Swaps in a nanobody against a DUF3775 domain-containing protein

The target is a DUF3775 domain-containing protein from Pseudomonadaceae, possibly just one domain of it.

Target sequence: MNHIKARIEALRKLVDEIKNAETIFERAALFAGIRGLADNLIDDESLNDFAKEKADNIRYHSAAALGLDFAGDHDAEAHLVWVYGDMDTLESAYD

Starting nanobody, numbered sequentially along the chain: DVQLQASGGGSVQAGGSLRLSCVASQNISIFYLVGWYRQVPGSQRERVALIINGQIMYAGSVEGRFTISRDNAKNSIYLQMNNLKPEDSAVYYCRAVRQDDYWGQGTQVTVSS

Computed backbone of the complex, before any changes:
Amino acid sequence: MNHIKARIEALRKLVDEIKNAETIFERAALFAGIRGLADNLIDDESLNDFAKEKADNIRYHSAAALGLDFAGDHDAEAHLVWVYGDMDTLESAYD
Amino acid sequence: DVQLQASGGGSVQAGGSLRLSCVASQNISIFYLVGWYRQVPGSQRERVALIINGQIMYAGSVEGRFTISRDNAKNSIYLQMNNLKPEDSAVYYCRAVRQDDYWGQGTQVTVSS
Repeated sequence: MNHIKARIEALRKLVDEIKNAETIFERAALFAGIRGLADNLIDDESLNDFAKEKADNIRYHSAAALGLDFAGDHDAEAHLVWVYGDMDTLESAYD
Repeated sequence: DVQLQASGGGSVQAGGSLRLSCVASQNISIFYLVGWYRQVPGSQRERVALIINGQIMYAGSVEGRFTISRDNAKNSIYLQMNNLKPEDSAVYYCRAVRQDDYWGQGTQVTVSS
């Protein structure tokens, strides 16, 4: 769907900025955008469960990658890697 | 399972150079992150140089002095360390991440005044 693909593309653009966000204000603002787009995708009834899972993972791992939430036994760089993996997978599902 | 074998550490005088190598048991091109970290006893492991999603990142303290590279044909990741300082003394660990997070065993770098 054109609207879903456009939202996935917008999410990718925000994900690509994670490495550039340095201050706490930059990280919080970026995460608010990521969370907003991911939540919008998760709430879309036309999205299949697999794609919703990837959007949910992107939301979770982005918060940890930005140092804004609990990272568990892994560091911010591991979570960023997993954002990239989930983003690639989500894009492939709607390419 | 992926195994990473780090080597190339040693003792050098300040201003000297060393080249660290890390050989992977699998093709390193499959990893979203490859790179080098270091740890001084009593401190947390810190980032030195990473190749992550095709982009190179350096810690500010090493930028201009250290160069990370990789050779996919040799399944190897390298860290060229020039103009070494005593504060660069640490155990250096290589890392590779895709779905799982793999670490090498470490190689000691000691820089004397």

All structures and outcomes here are computed predictions of the interface, and none has been tested by experiment.

With the starting nanobody as the parent, how does a mutant carrying L33->M and R98->V fare?

Result: It is strongly disfavored by the calculation and has no reliable binding pose. In the parent, L33 in CDR1 rests against target E77 and V81, while R98 in CDR3 hydrogen-bonds to target W82 through the backbone. Either swap could be responsible.

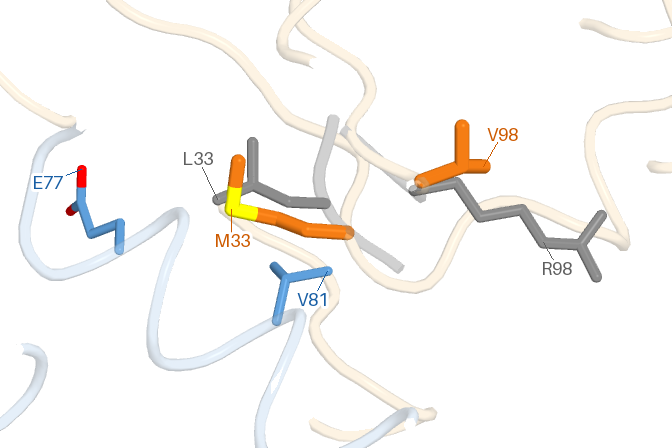
L33->M and R98->V near target E77 and V81, with old side chains gray, new ones orange and target residues blue. Throughout, dashed lines are the polar contacts of just the one model drawn; the text follows the consensus of the predictions, so the two can differ.

What happens with Y32->N, N53->G and R98->A?

Result: The calculation ranks this mutant far below the parent and cannot place it with confidence. Y32 in CDR1 covers target V81, Y84 and G85 and hydrogen-bonds to D88, while N53 in CDR2 touches target Y84. All three replacements are smaller, so lost surface contact is a plausible cause.

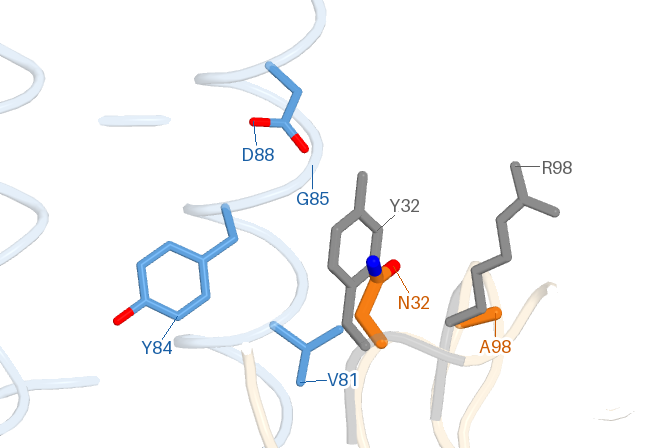
Y32->N and R98->A with target V81, Y84, G85 and D88.

What about Y32->M together with N53->M?

Result: The pair is heavily disfavored, and its pose is uncertain. Methionine offers a nonpolar surface but cannot reproduce the tyrosine's hydrogen bond to target D88. That may matter, although the accompanying swap beside target Y84 clouds the comparison.

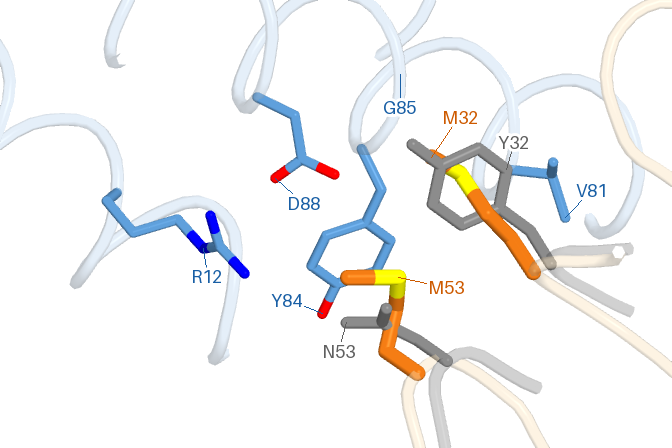
Y32->M and N53->M with target R12, V81, Y84, G85 and D88.

How do Y32->V, N53->M and D101->T compare with the parent?

Result: They are strongly disfavored, with no dependable pose. Replacing D101 in CDR3 removes a negative charge close to the target's negative D75, but valine at 32 gives up both the ring and the hydroxyl of tyrosine. Any relief from repulsion is hidden in the combined outcome.

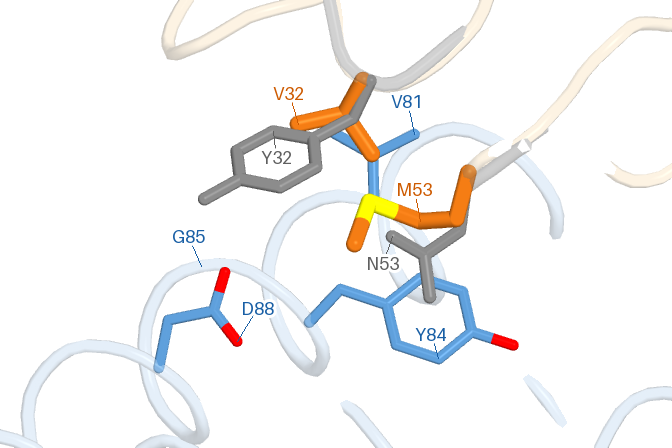
Y32->V and N53->M laid onto the parent's pose, with target V81, Y84, G85 and D88.

What does N53->L do alone?

Result: This single swap is enough to leave the mutant strongly disfavored and its placement unresolved. Leucine might seem a natural partner for the ring of target Y84, which N53 touches, and the contacts do not explain the loss.

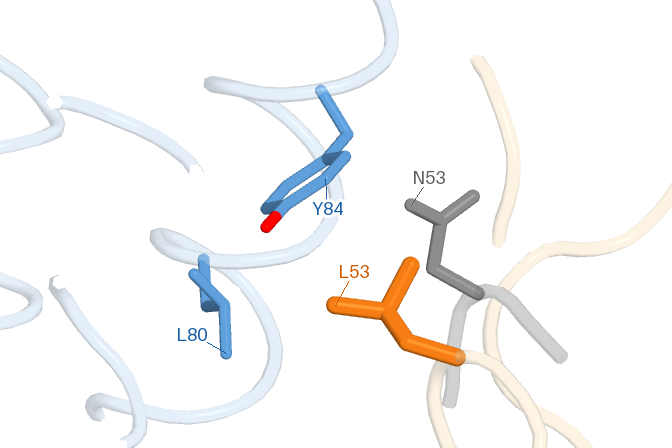
N53->L beside target L80 and Y84.

How does the calculation treat L50->E with R98->W?

Result: It disfavors them by a wide margin, finding no trustworthy pose. L50 in CDR2 lies against target E77, so a glutamate there would probably face a like charge. The bulky tryptophan at 98 could also contribute.

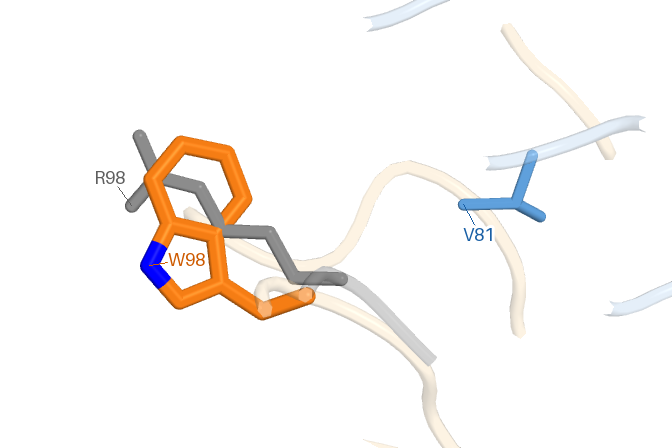
R98->W laid onto the parent's pose, near target V81.

What follows from I52->W in CDR2?

Result: The mutant is about level with the parent, which stays. I52 touches target V81, whereas tryptophan spreads across L80, V81 and Y84, and binder D101 comes to touch target W82. However, binder Y32 loses its hydrogen bond to target D88, and binder N53 leaves target Y84. The gains and losses appear to cancel.

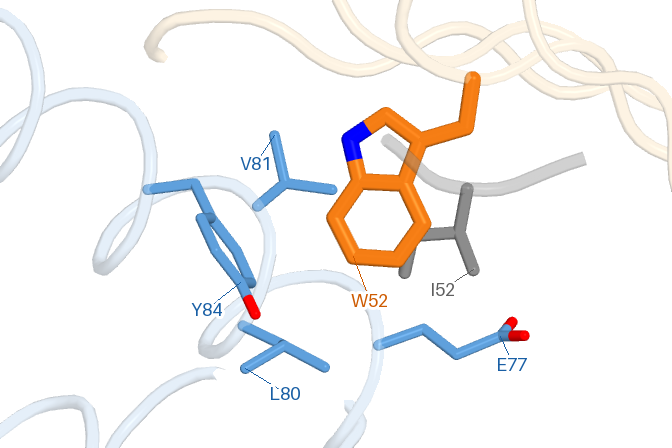
I52->W with target E77, L80, V81 and Y84.

How does a mutant with Y32->R, V97->L and Q99->W fare?

Result: It is favored by the calculation and becomes the parent. R32 still lies against target V81 and Y84, and replaces the hydrogen bond to D88 with a salt bridge. In CDR3, L97 reaches target A78 as well as V81. Where Q99 made a backbone hydrogen bond to target W82, W99 lays its ring against W82 and G85. Charge pairing and wider nonpolar contact may both help, but no swap can be credited alone.

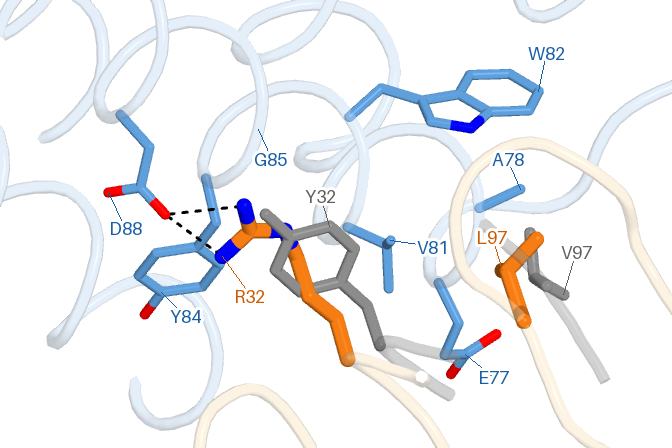
Y32->R and V97->L with target E77, A78, V81, W82, Y84, G85 and D88.

From this parent, what do L97->Y and W99->N do?

Result: The calculation disfavors them. Y97 keeps target A78 but loses V81, and N99 makes no lasting contact where tryptophan covered target W82 and G85. The backbone hydrogen bond from binder R98 to target W82 also disappears. Binder I52 picks up target E77 and Y84, apparently too little to offset the loosened CDR3.

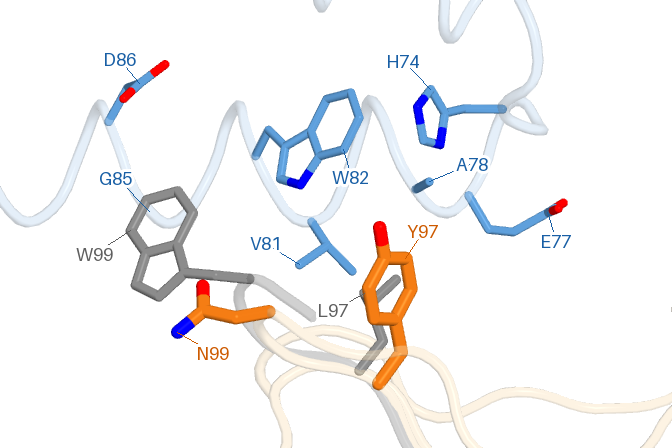
L97->Y and W99->N with target H74, E77, A78, V81, W82, G85 and D86.

What is the effect of R32->S, L33->I and L50->I?

Result: The mutant is sharply disfavored and cannot be positioned reliably. Serine cannot form R32's salt bridge with target D88, and both leucines touching target E77 change shape. The damage cannot be divided among the three swaps.

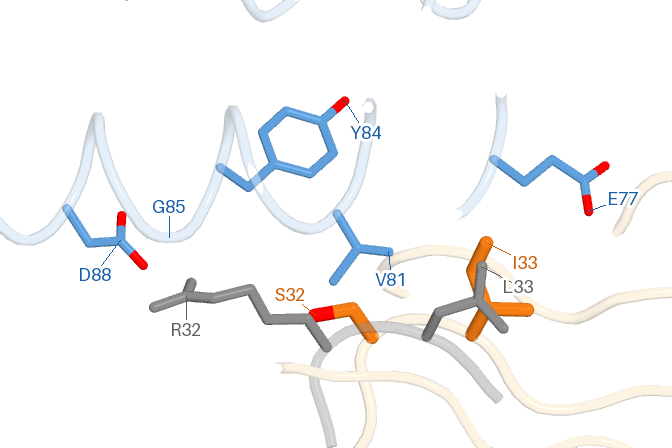
R32->S and L33->I with target E77, V81, Y84, G85 and D88.

How does R95->K in CDR3 compare?

Result: It is strongly disfavored, leaving the pose in doubt. R95 forms a salt bridge with target D75, in a loop. Lysine keeps the positive charge, which suggests that arginine's longer reach or its flat, hydrogen-bonding tip is what matters.

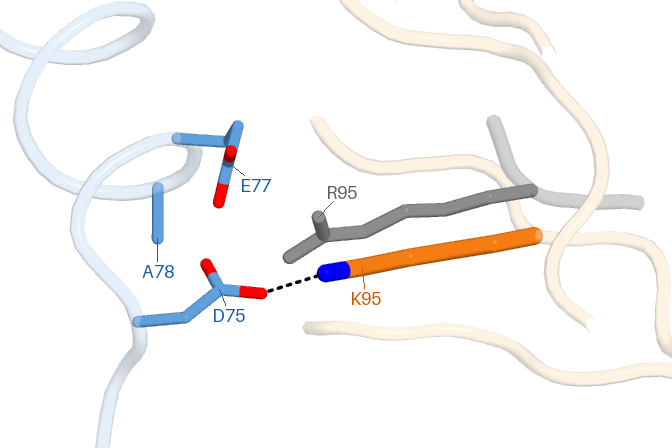
R95->K with target D75, E77 and A78.

What happens when R32->S is paired with L33->F?

Result: The calculation puts this mutant well behind the parent, without a credible pose. Serine again lacks the charge to pair with target D88, and phenylalanine may crowd target E77 and V81, where leucine fits. Either change, or both, could be the cause.

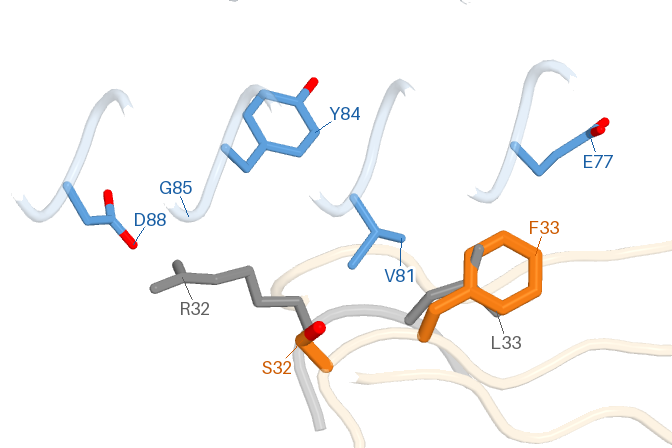
R32->S and L33->F with target E77, V81, Y84, G85 and D88.

What does R98->N do on its own?

Result: This swap is favored, and the mutant takes over as parent. The backbone hydrogen bond to target W82 survives, while binder R32 gains contact with target G85 and binder W99 with target D86. The benefit seems indirect, perhaps because asparagine lets the loops settle closer to the helix.

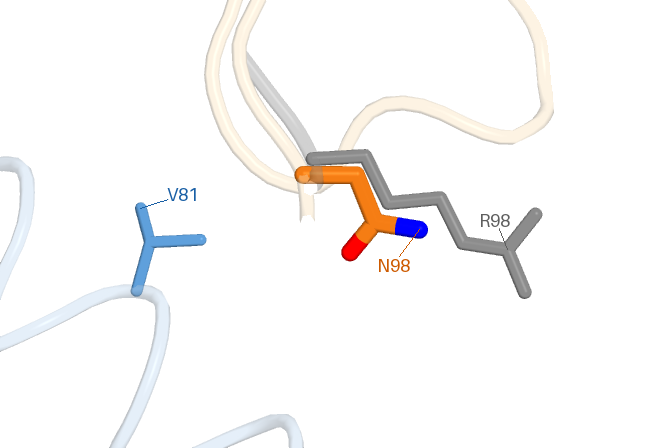
R98->N near target V81.

Taken alone, how does L33->I fare?

Result: It is disfavored by the calculation, even though isoleucine still touches target E77 and V81. Target E77 gains a hydrogen bond with binder Y37, contact with R47 and a salt bridge with R95. Meanwhile binder R32 loses target G85, L97 loses target A78, and N98 loses its backbone bond to target W82. Branching nearer the backbone may shift the nanobody toward E77 at the expense of the rest of the helix.

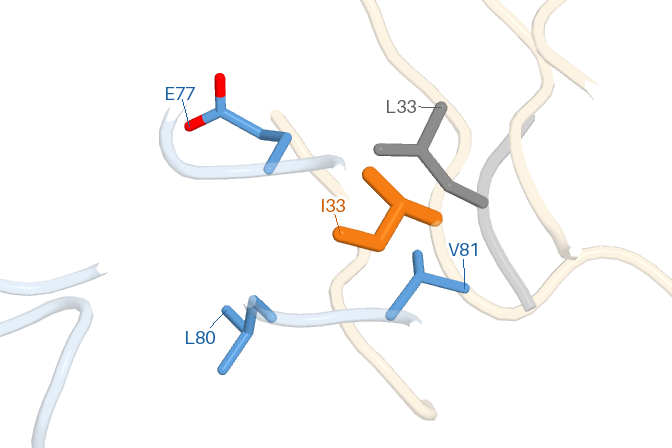
L33->I with target E77, L80 and V81.

What comes of I30->T with N53->V?

Result: The calculation favors the pair, and both swaps are carried forward. Position 30 in CDR1 has no persistent target contact before or after. V53 touches target Y84 as asparagine did, and binder I52 regains contact with target V81. Compact valine may suit a site where leucine fared poorly, but the parent differs and T30 could contribute.

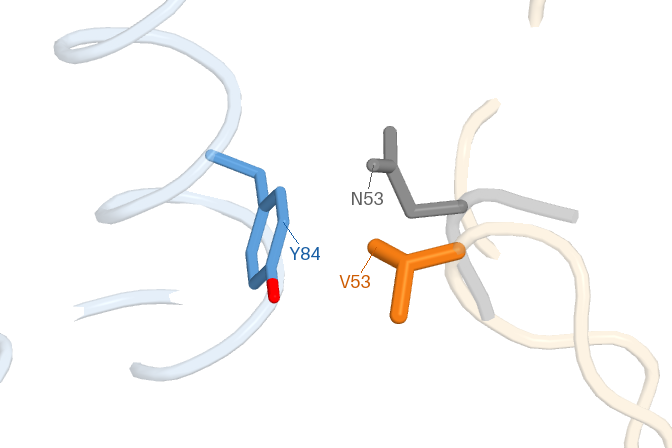
N53->V beside target Y84.

How do L33->T, V53->P and N98->F fare together?

Result: They are heavily disfavored, and no clear pose emerges. Threonine shortens the side chain facing target E77 and V81, proline constrains the backbone beside target Y84, and phenylalanine adds bulk at the residue bonded to target W82. Any of these could upset the fit.

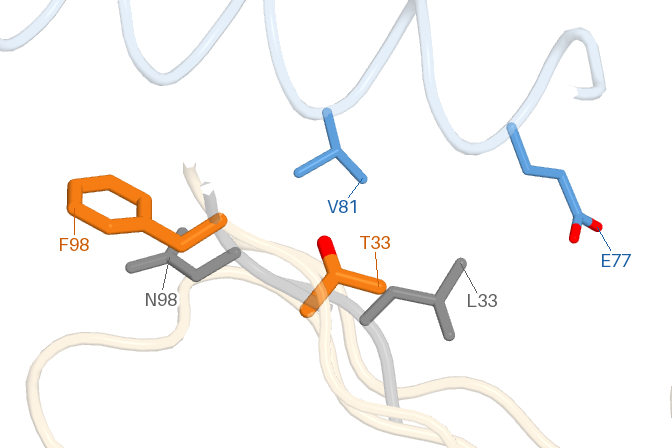
N98->F and L33->T with target E77 and V81.

What about R32->L, L50->N and L97->P?

Result: This mutant is strongly disfavored, with no settled placement. Leucine cannot form a salt bridge with target D88, and asparagine replaces a nonpolar side chain against target E77. Proline may distort CDR3 where L97 now touches target A78, V81 and W82. Their separate effects are unknown.

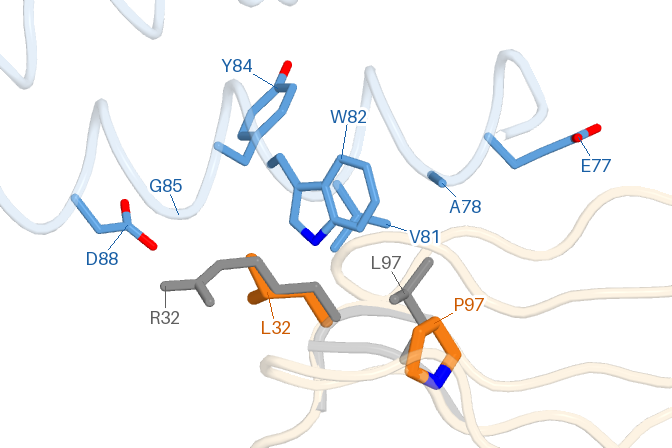
R32->L and L97->P laid onto the parent's pose, with target E77, A78, V81, W82, Y84, G85 and D88.

The best design overall carries I30->T, Y32->R, N53->V, V97->L, R98->N and Q99->W. The calculation favors it greatly over the start and predicts its interface with confidence.

Final sequence: DVQLQASGGGSVQAGGSLRLSCVASQNISTFRLVGWYRQVPGSQRERVALIIVGQIMYAGSVEGRFTISRDNAKNSIYLQMNNLKPEDSAVYYCRALNWDDYWGQGTQVTVSS

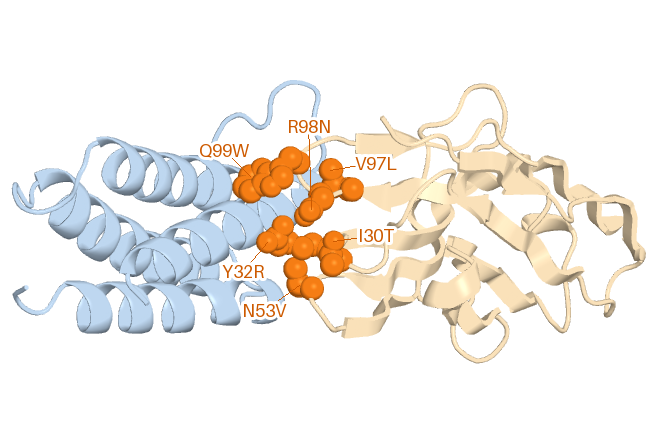
The whole final complex, with the target pale blue, the binder pale orange and side chains that differ from the start as orange spheres.

For this target, the predictions favor nonpolar contact along the helix bearing A78, V81, W82, Y84 and G85, flanked by positive charges. Binder R95 pairs with target D75, framework R47 with target E77, and R32 with target D88. Between them, the favored binder has leucine at 33, 50 and 97, isoleucine at 52, compact valine at 53 and tryptophan at 99. Asparagine is preferred to arginine at 98, which joins 99 in backbone hydrogen bonding to target W82. Binder Q55 adds contact with target K19.

The clearest swaps to avoid, each disfavored alone, are R95->K, L33->I and, in the starting design, N53->L. Evidence from combined swaps also argues, less firmly, against small or purely nonpolar residues at 32, an acid at 50, proline at 53 or 97, and loss of the ring at 99. Added bulk at 52 brings no predicted advantage, and new contacts seem to help only when the existing hold on the helix survives.